# Minibinder substitutions against a GCN5-related N-acetyltransferase

The target is a GCN5-related N-acetyltransferase: MFTCKTTNMHEDFCALTHALDLELNRRYGKEQALYDKHNVLDPIETALIGYEDNLPVACGCFKKIDDTTVEIKRMFVQPNYRRRGLSSRLLLELHAWAEECGFLYAQLETGKGQPEAIALYTKMGYAVIPNYAPYVGMENSVCMRKVLRS

The starting minibinder is: SSELEAAFAEFLRKLRYIMDNFDPDDEEQAEAREEAVEALKAAFERVMELDPNHAEALFGYAYILAKYAGVDAVAIR

This is the structural model for those sequences.
């Protein structure tokens, strides 16, 4: 897999996040509408696209939460390319990029309908934390946090 | 409920069967291991139908996926 540092406005990133949104809608249905108003498209300049066979097959990004912490967002791997470690490779690059920028922690939210995601992030050194805004009170959300260290 | 308790007991039985009988790195076991993980998935889904917020089943299943199956993140908002 070849990776490209880019922004959330790149056409390949947008196509992948559209596929992500379709899958989230299938997995979570009506509850996804609560999350949709929190997925406002802010400019993000810390985005990655992963290419396999010259195709954009994976993406992810991070955004600053505060002086020490980033949030990992928009992680997606095309279904035909899953179980190949592509998300782990993207996460390692996002973590290294955030660490180069001076951040100490990464955090994320995922759904209880994605035990595979919880398993991945646990394996990558994330631990469950109390839900943070905007996920406070969202019963199907699992929030996790990792200490960034090289 | 007794239905949830029975579903979770069955989930735990399948989870323990995997831990007791398989080496995650033994390729000669791969087909049988995969079948056992699929059976656990069905038991997990039954628990989730009865209680979508059942933390022990969720994290127990995630543990088995991390140790005995390949995992890849699927989707994060």
């Amino acid at each position: 897999m070849f990776t490209c540092k880019t922004t959330n406005m790149h056409e390949d990133f947008c196509a992948l996040t559209h596929a992500l949104d379709l899958e989230l809608n299938r997995r979570y249905g009506k509850e996804q509408a609560l999350y949709d108003k929190h997925n406002v498209l802010d400019p993000i300049e810390t985005a990655l696209i992963g290419y396999e066979d010259n195709l954009p097959v994976a993406c992810g990004c991070f955004k600053k939460i505060d002086d020490t912490t980033v949030e990992i967002k928009r992680m997606f791997v095309q279904p035909n390319y899953r179980r190949r470690g592509l998300s782990s490779r993207l996460l390692l690059e996002l973590h290294a990029w955030a660490e180069e920028c001076g951040f100490l922690y990464a955090q994320l939210e995922t759904g209880k309908g994605q035990p595979e995601a919880i398993a991945l992030y646990t394996k990558m050194g994330y631990a469950v934390i109390p839900n943070y805004a905007p996920y406070v009170g969202m019963e199907n959300s699992v929030c996790m946090r990792k200490v960034l260290r090289s | 409920s007794s239905e949830l308790e029975a579903a979770f007991a069955e989930f735990l039985r399948k989870l323990r069967y995997i831990m007791d009988n398989f080496d995650p790195d033994d390729e000669e076991q791969a087909e049988a291991r995969e079948e056992a993980v699929e059976a656990l998935k069905a038991a997990f889904e039954r628990v989730m139908e009865l209680d979508p917020n059942h933390a022990e089943a969720l994290f127990g299943y995630a543990y088995i996926l991390a140790k005995y199956a390949g995992v890849d993140a699927v989707a994060i908002r």

All structures here are computed rather than measured, as is every verdict on whether binding rises, falls or holds.

## The binder's tail and helix 3

Is the binder substitution I76Q a help, a hindrance, or neither for binding the target?

Neither, by prediction, so the starting design remains the running best. I76, in the binder's C-terminal tail, makes backbone hydrogen bonds with the target's R74 and M75 and rests against M75 and Y121. The glutamine variant yields no reliable model of the complex, so contacts cannot explain the tie.

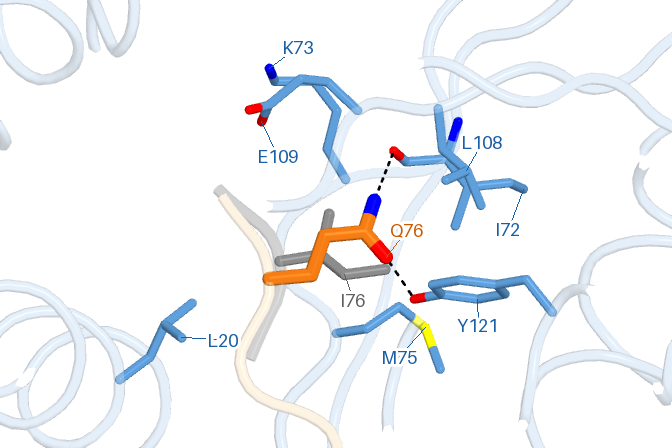
I76Q near target I72, M75 and Y121, with the old side chain gray, the new one orange and the target's residues blue. The close-ups each come from a single predicted structure, whose polar contacts are dashed; the description keeps to bonds found in a majority of the models.

Does A62V improve the fit at the interface?

Yes, predicted binding improves, and V62 enters the running best. On helix 3, alanine touches the target's I118 and A119, and valine reaches P115 as well. Its added methyl groups probably fill this nonpolar patch more completely. Elsewhere, the binder's V74 meets target A117, while its F59 eases off target I118 and its G70 loses a hydrogen bond to target R83.

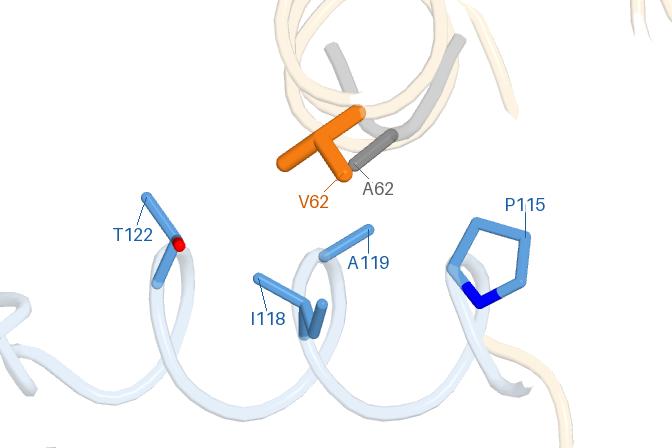
A62V beside target P115, I118, A119 and T122.

Which way does affinity move with V62A and A75F together?

Sharply downward, in the prediction, and neither is kept. The pair removes the valine that has just helped and puts a ring at tail position 75, where alanine touches target E23 and bonds through its backbone to Q114. The loss seems larger than the reversal alone would cause, which casts suspicion on phenylalanine, but there is no trustworthy structure to show why.

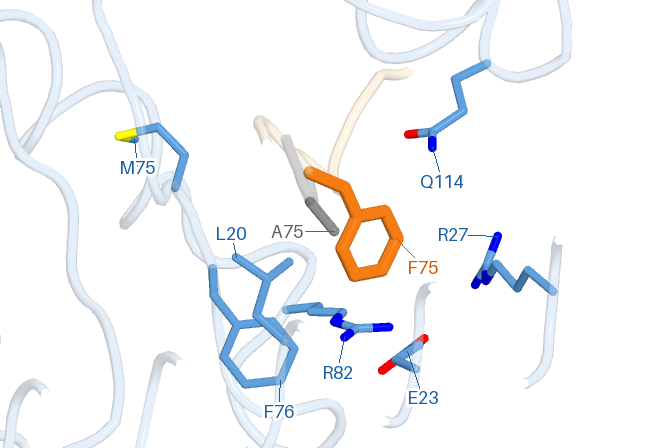
A75F among target L20, E23, R27 and Q114.

What is the verdict on L58W: help, hindrance, or neither?

A severe hindrance to predicted binding, so L58 stays. This helix 3 leucine lies against the target's K112, P115 and I118. Tryptophan may be too large for that space, though the variant cannot be placed with enough certainty to check.

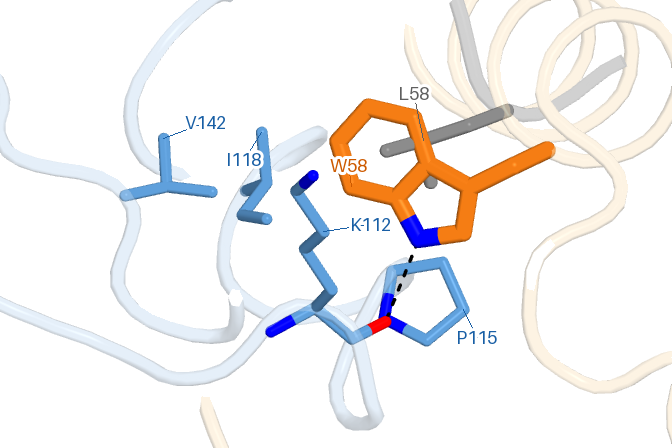
L58W with target K112, P115, I118 and V142.

## Loop positions and the flank of helix 3

Do N53R and V71Q make the two surfaces more complementary?

No, modelled binding worsens, and the pair is dropped. At binder position 53, a hydrogen bond to target E139 becomes a salt bridge, which looks favorable. At 71, however, valine sits against target L120 and K123, whereas glutamine only grazes R83, E116 and K123. The lost nonpolar packing is the likelier cause, although the step does not separate the substitutions.

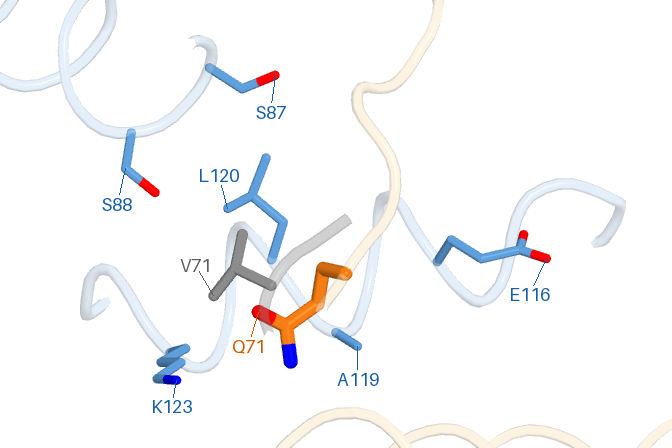
V71Q near target E116, L120 and K123.

Where does affinity go with A75W and I76Q?

Nowhere much, by prediction, and the running best stands. Tryptophan keeps alanine's contact with target E23 and spreads over L20, R27, R82 and Q114. Glutamine preserves the backbone pairing at binder position 76 and adds hydrogen bonds to target Y121 and the I72 backbone. Meanwhile, the binder's L58 loses touch with target P115. A richer set of contacts need not bring a net gain, perhaps because burying polar groups costs them their bonds to water.

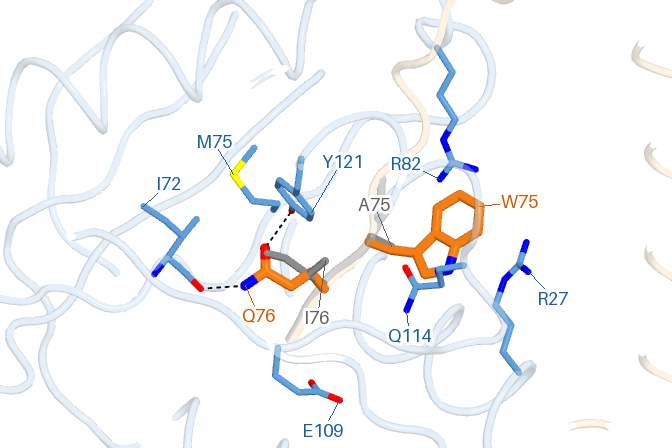
A75W and I76Q among target R27, I72, M75, R82 and Y121.

Would F59H with A69I help, hinder, or do neither?

They greatly hinder predicted binding and are set aside. Both original residues are peripheral: F59 on helix 3 skims target I118 and V128, and A69 in the following loop skims target K123. Such light contacts do not account for so large a loss, and the variant has no dependable structure from which to assign blame.

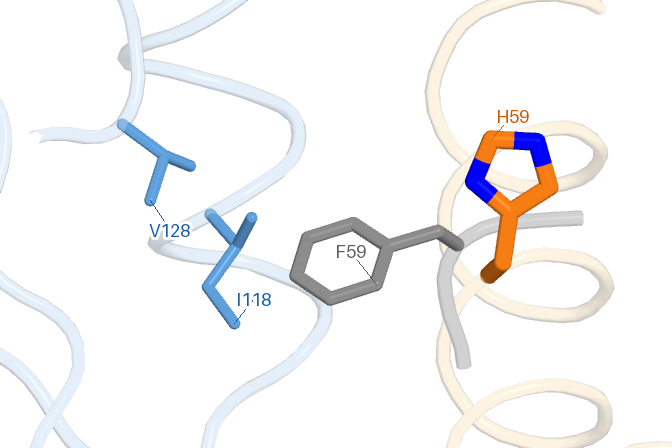
F59H next to target I118 and V128.

## Helix 2, helix 3 and the tail

Is the interface better matched with F44Y and I76N?

No, computed binding is about unchanged, and neither is carried forward from this step. On helix 2, tyrosine leans on target P115 as phenylalanine does. Asparagine retains the backbone pairing with target R74 and M75, bonds to the I72 and M75 backbones, and exchanges packing against Y121 for a hydrogen bond. Binder position 76 appears to accept either an amide or a hydrocarbon side chain.

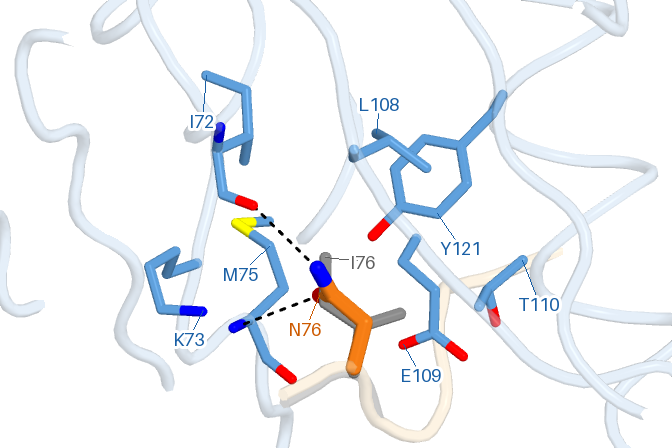
I76N beside target I72, M75 and Y121.

In which direction do F44Y and A55D move affinity?

Upward, in the prediction, and both join the running best. The ring at 44 again lies on target P115. At 55 on helix 3, alanine has no lasting contact, but aspartate forms a salt bridge with target K112. The gain comes even though binder N53 loses its hydrogen bond to target E139. The new charge pair is a plausible reason, but neither substitution is tested alone.

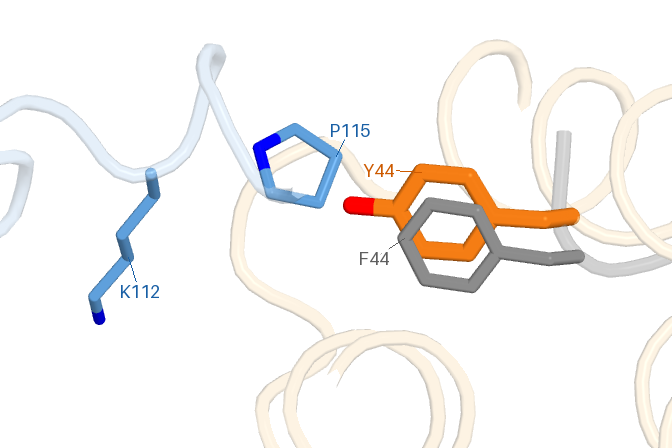
F44Y with target K112 and P115.

Does A75N count as a help, a hindrance, or neither?

Neither, really: predicted binding holds, and alanine remains for now. Asparagine keeps the backbone hydrogen bond to target Q114, touches L20 and bonds to E23. The binder's neighboring I76 also picks up contacts with target I72, K73 and L108. The new polar bond may only repay the cost of stripping water from the amide.

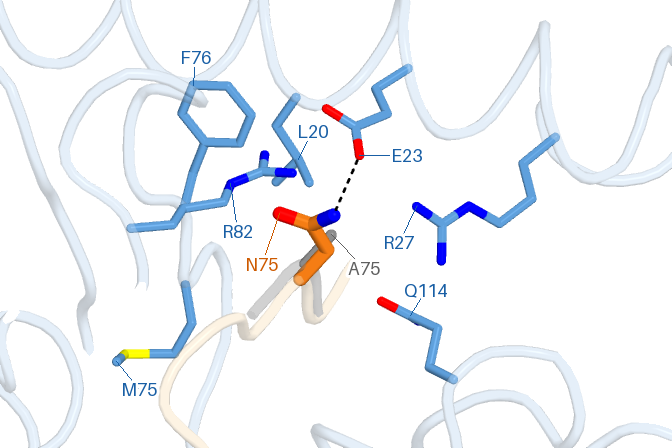
A75N near target L20, E23 and Q114.

Do F59M and Y61F improve complementarity along helix 3?

No, binding is expected to worsen, so both are discarded. Methionine gives up the faint contacts that F59 has with target I118, V128 and V142. Phenylalanine at 61 still covers target P115, without tyrosine's hydroxyl. New contacts elsewhere, including a salt bridge from binder K41 to target E116, do not rescue the pair. Both replacements of F59 have accompanied losses, hinting that its ring matters, but each has come with a second substitution.

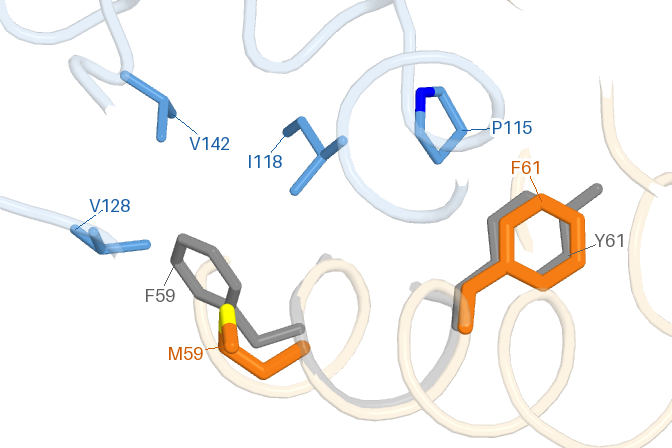
F59M and Y61F with target P115, I118, V128 and V142.

## Around the target's R83 loop and P115 helix

Which way do E34D and A73L shift affinity?

It stays about where it is in the prediction, and the running best is unchanged. On helix 2, E34 only brushes target R83, and the shorter aspartate has no stable contact. In the tail, A73 lightly touches target R82, E116 and A117, while leucine settles against M75, S87, A117 and Y121 and bonds through its backbone to S87. Either that packing adds little or E34D offsets it.

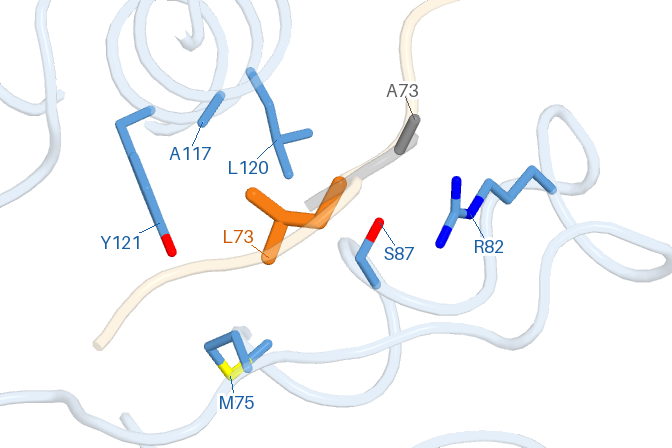
A73L among target M75, S87, A117 and Y121.

How should G70Y with I76N be judged: help, hindrance, or neither?

A help to predicted binding, and both are carried forward. Tyrosine keeps glycine's backbone hydrogen bond to target R83, lies against that arginine and bonds to the G85 backbone. In this model, N76 loses the pairing with target R74 and M75 and only skirts L24, E109, T110 and Q114. Aromatic rings pack well against arginine, so Y70 is the likelier contributor, though its effect is not isolated.

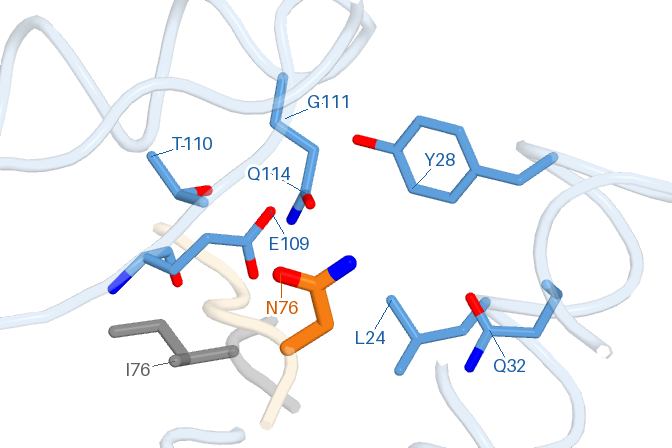
I76N near target L24, E109, T110 and Q114.

Does L58Q give a better fit to the target?

No, modelled binding becomes far worse, and leucine is retained. L58 presses against target K112 and P115. Glutamine exchanges that packing for a hydrogen bond to the K112 backbone, and binder Y70 loses its backbone bond to target R83. Together with L58W, this suggests that the site needs both nonpolar character and moderate size.

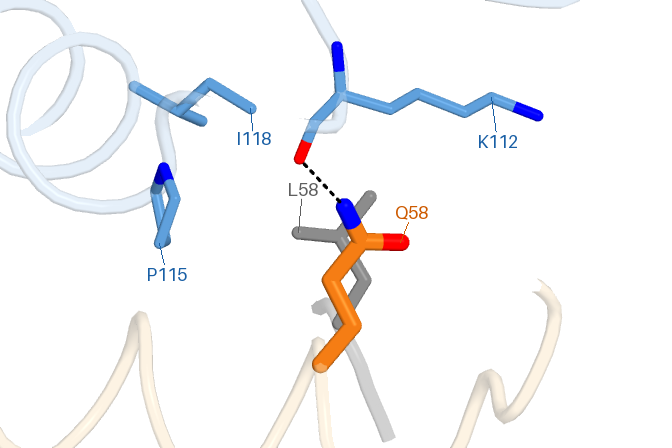
L58Q beside target K112, P115 and I118.

What happens to affinity with L65H and D72E?

It is predicted to fall steeply, and neither is adopted. On helix 3, histidine keeps leucine's contacts with target E116 and A119 but loses P115. In the tail, D72 bonds to the backbone of target R83, R84, G85 and S87. The longer glutamate keeps the bonds to R83 and S87, loses those to R84 and G85, and leans on target V77 and R82. Poorer helix packing, a carboxylate misaligned with the loop, or both could explain the drop.

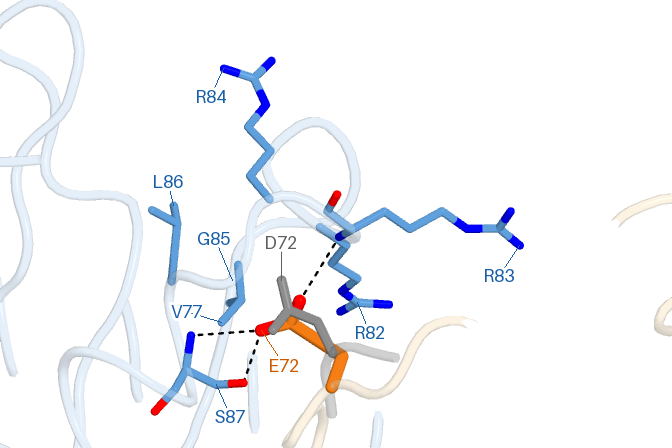
D72E at target R82, R83, R84, G85 and S87.

## The target's L20 helix and neighboring surfaces

Do A73V and A75I improve complementarity with the target?

Yes, computed binding improves, and the pair enters the running best. Valine at 73 makes only light contacts, as alanine does. At 75, alanine's glancing touches give way to isoleucine packing against target L20, E23, L24, R27, F76 and Q114. A branched hydrocarbon should suit these nonpolar residues and the carbon stems of the polar ones. The contacts point to I75, although V73 may share the credit.

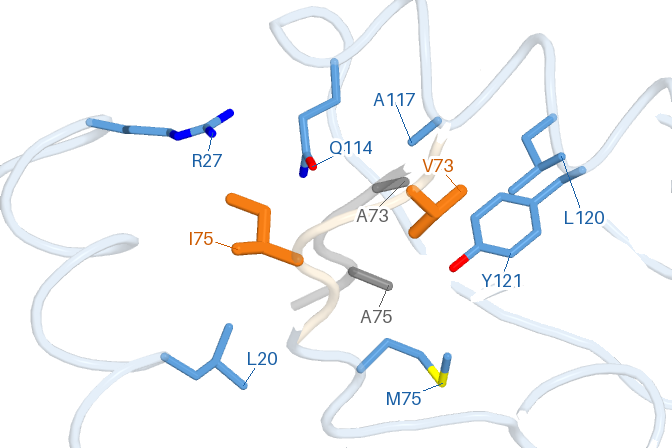
A73V and A75I among target L20, R27, Q114, A117 and L120.

Are V62Y and Y70E a help, a hindrance, or neither?

A hindrance, by prediction, so V62 and Y70 stay. Tyrosine at 62 touches target I118 and A119 but misses P115, the contact that valine adds over alanine. Glutamate at 70 bonds through its backbone to target R83, yet forms no salt bridge and forfeits both the packing against R83 and the bond to G85. Either substitution could be responsible.

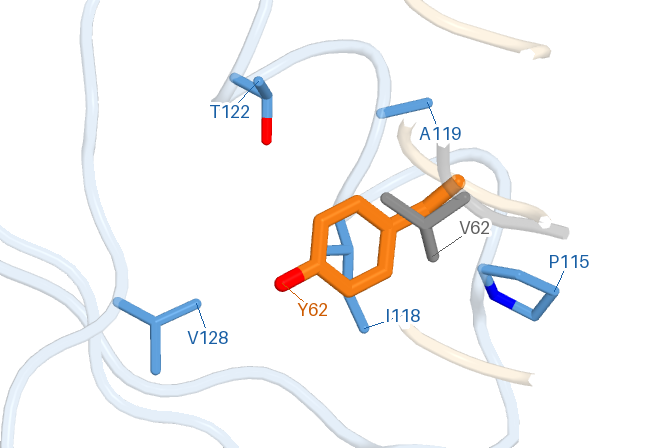
V62Y near target P115, I118, A119 and T122.

Which direction does affinity take with Y70F and I75V?

Neither: predicted affinity roughly holds, and the running best is kept. Phenylalanine still rests on target R83 but cannot bond to G85. Valine keeps target L20, E23, L24 and R27 while losing F76 and Q114. The ring at 70 and a branched side chain at 75 may therefore matter more than the hydroxyl or the extra carbon.

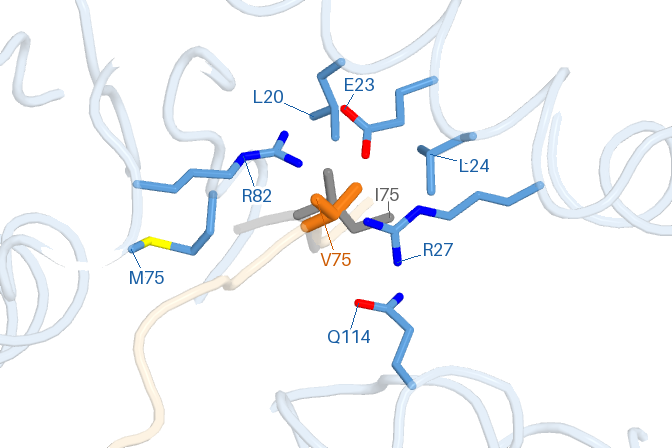
I75V with target L20, E23, L24 and R27.

## The whole interface

The best design overall carries F44Y, A55D, A62V, G70Y, A73V, A75I and I76N, and is predicted to bind far better than the start.

Its sequence is: SSELEAAFAEFLRKLRYIMDNFDPDDEEQAEAREEAVEALKAAYERVMELDPNHDEALFGYVYILAKYAYVDVVINR

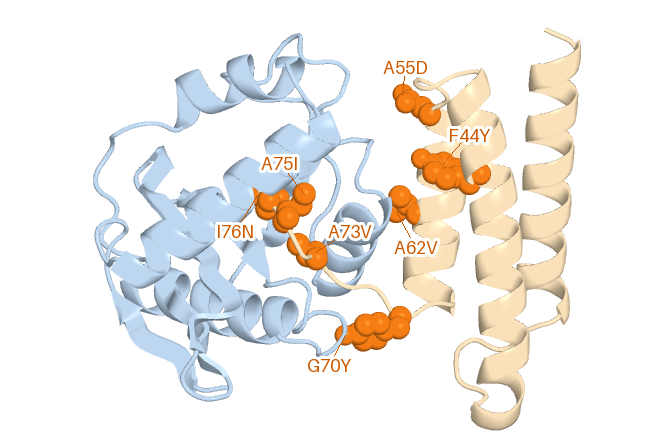
The whole final complex, with the target pale blue, the binder pale orange and the side chains that differ from the start as orange spheres.

The predictions favor a nonpolar face on binder helix 3, with L58, Y61, V62, L65 and A66 covering the target's surface around P115, I118 and A119. The firmest evidence, from single substitutions, is for valine over alanine at 62 and leucine over tryptophan or glutamine at 58. Alongside this face, binder D55 supplies a negative charge for target K112.

In the binder's tail, where the evidence comes mostly from paired substitutions, they favor an aromatic ring at 70 against target R83, valine at 71 against target L120, and aspartate at 72 bonding to target R83 and S87. Position 75 does best with a branched hydrocarbon facing the target's L20 helix. Position 76 tolerates isoleucine or an amide, and in the final model its backbone again pairs with target R74 and M75. Binder R77, never varied, forms a salt bridge with target E109.

The predictions argue against very bulky or polar side chains at binder position 58 and, less certainly, against tyrosine at 62, polar residues at 65 or 71, glutamate at 70 or 72, phenylalanine at 75 and replacing F59. On the whole, they favor keeping well-sized nonpolar packing intact and adding polar contacts around it.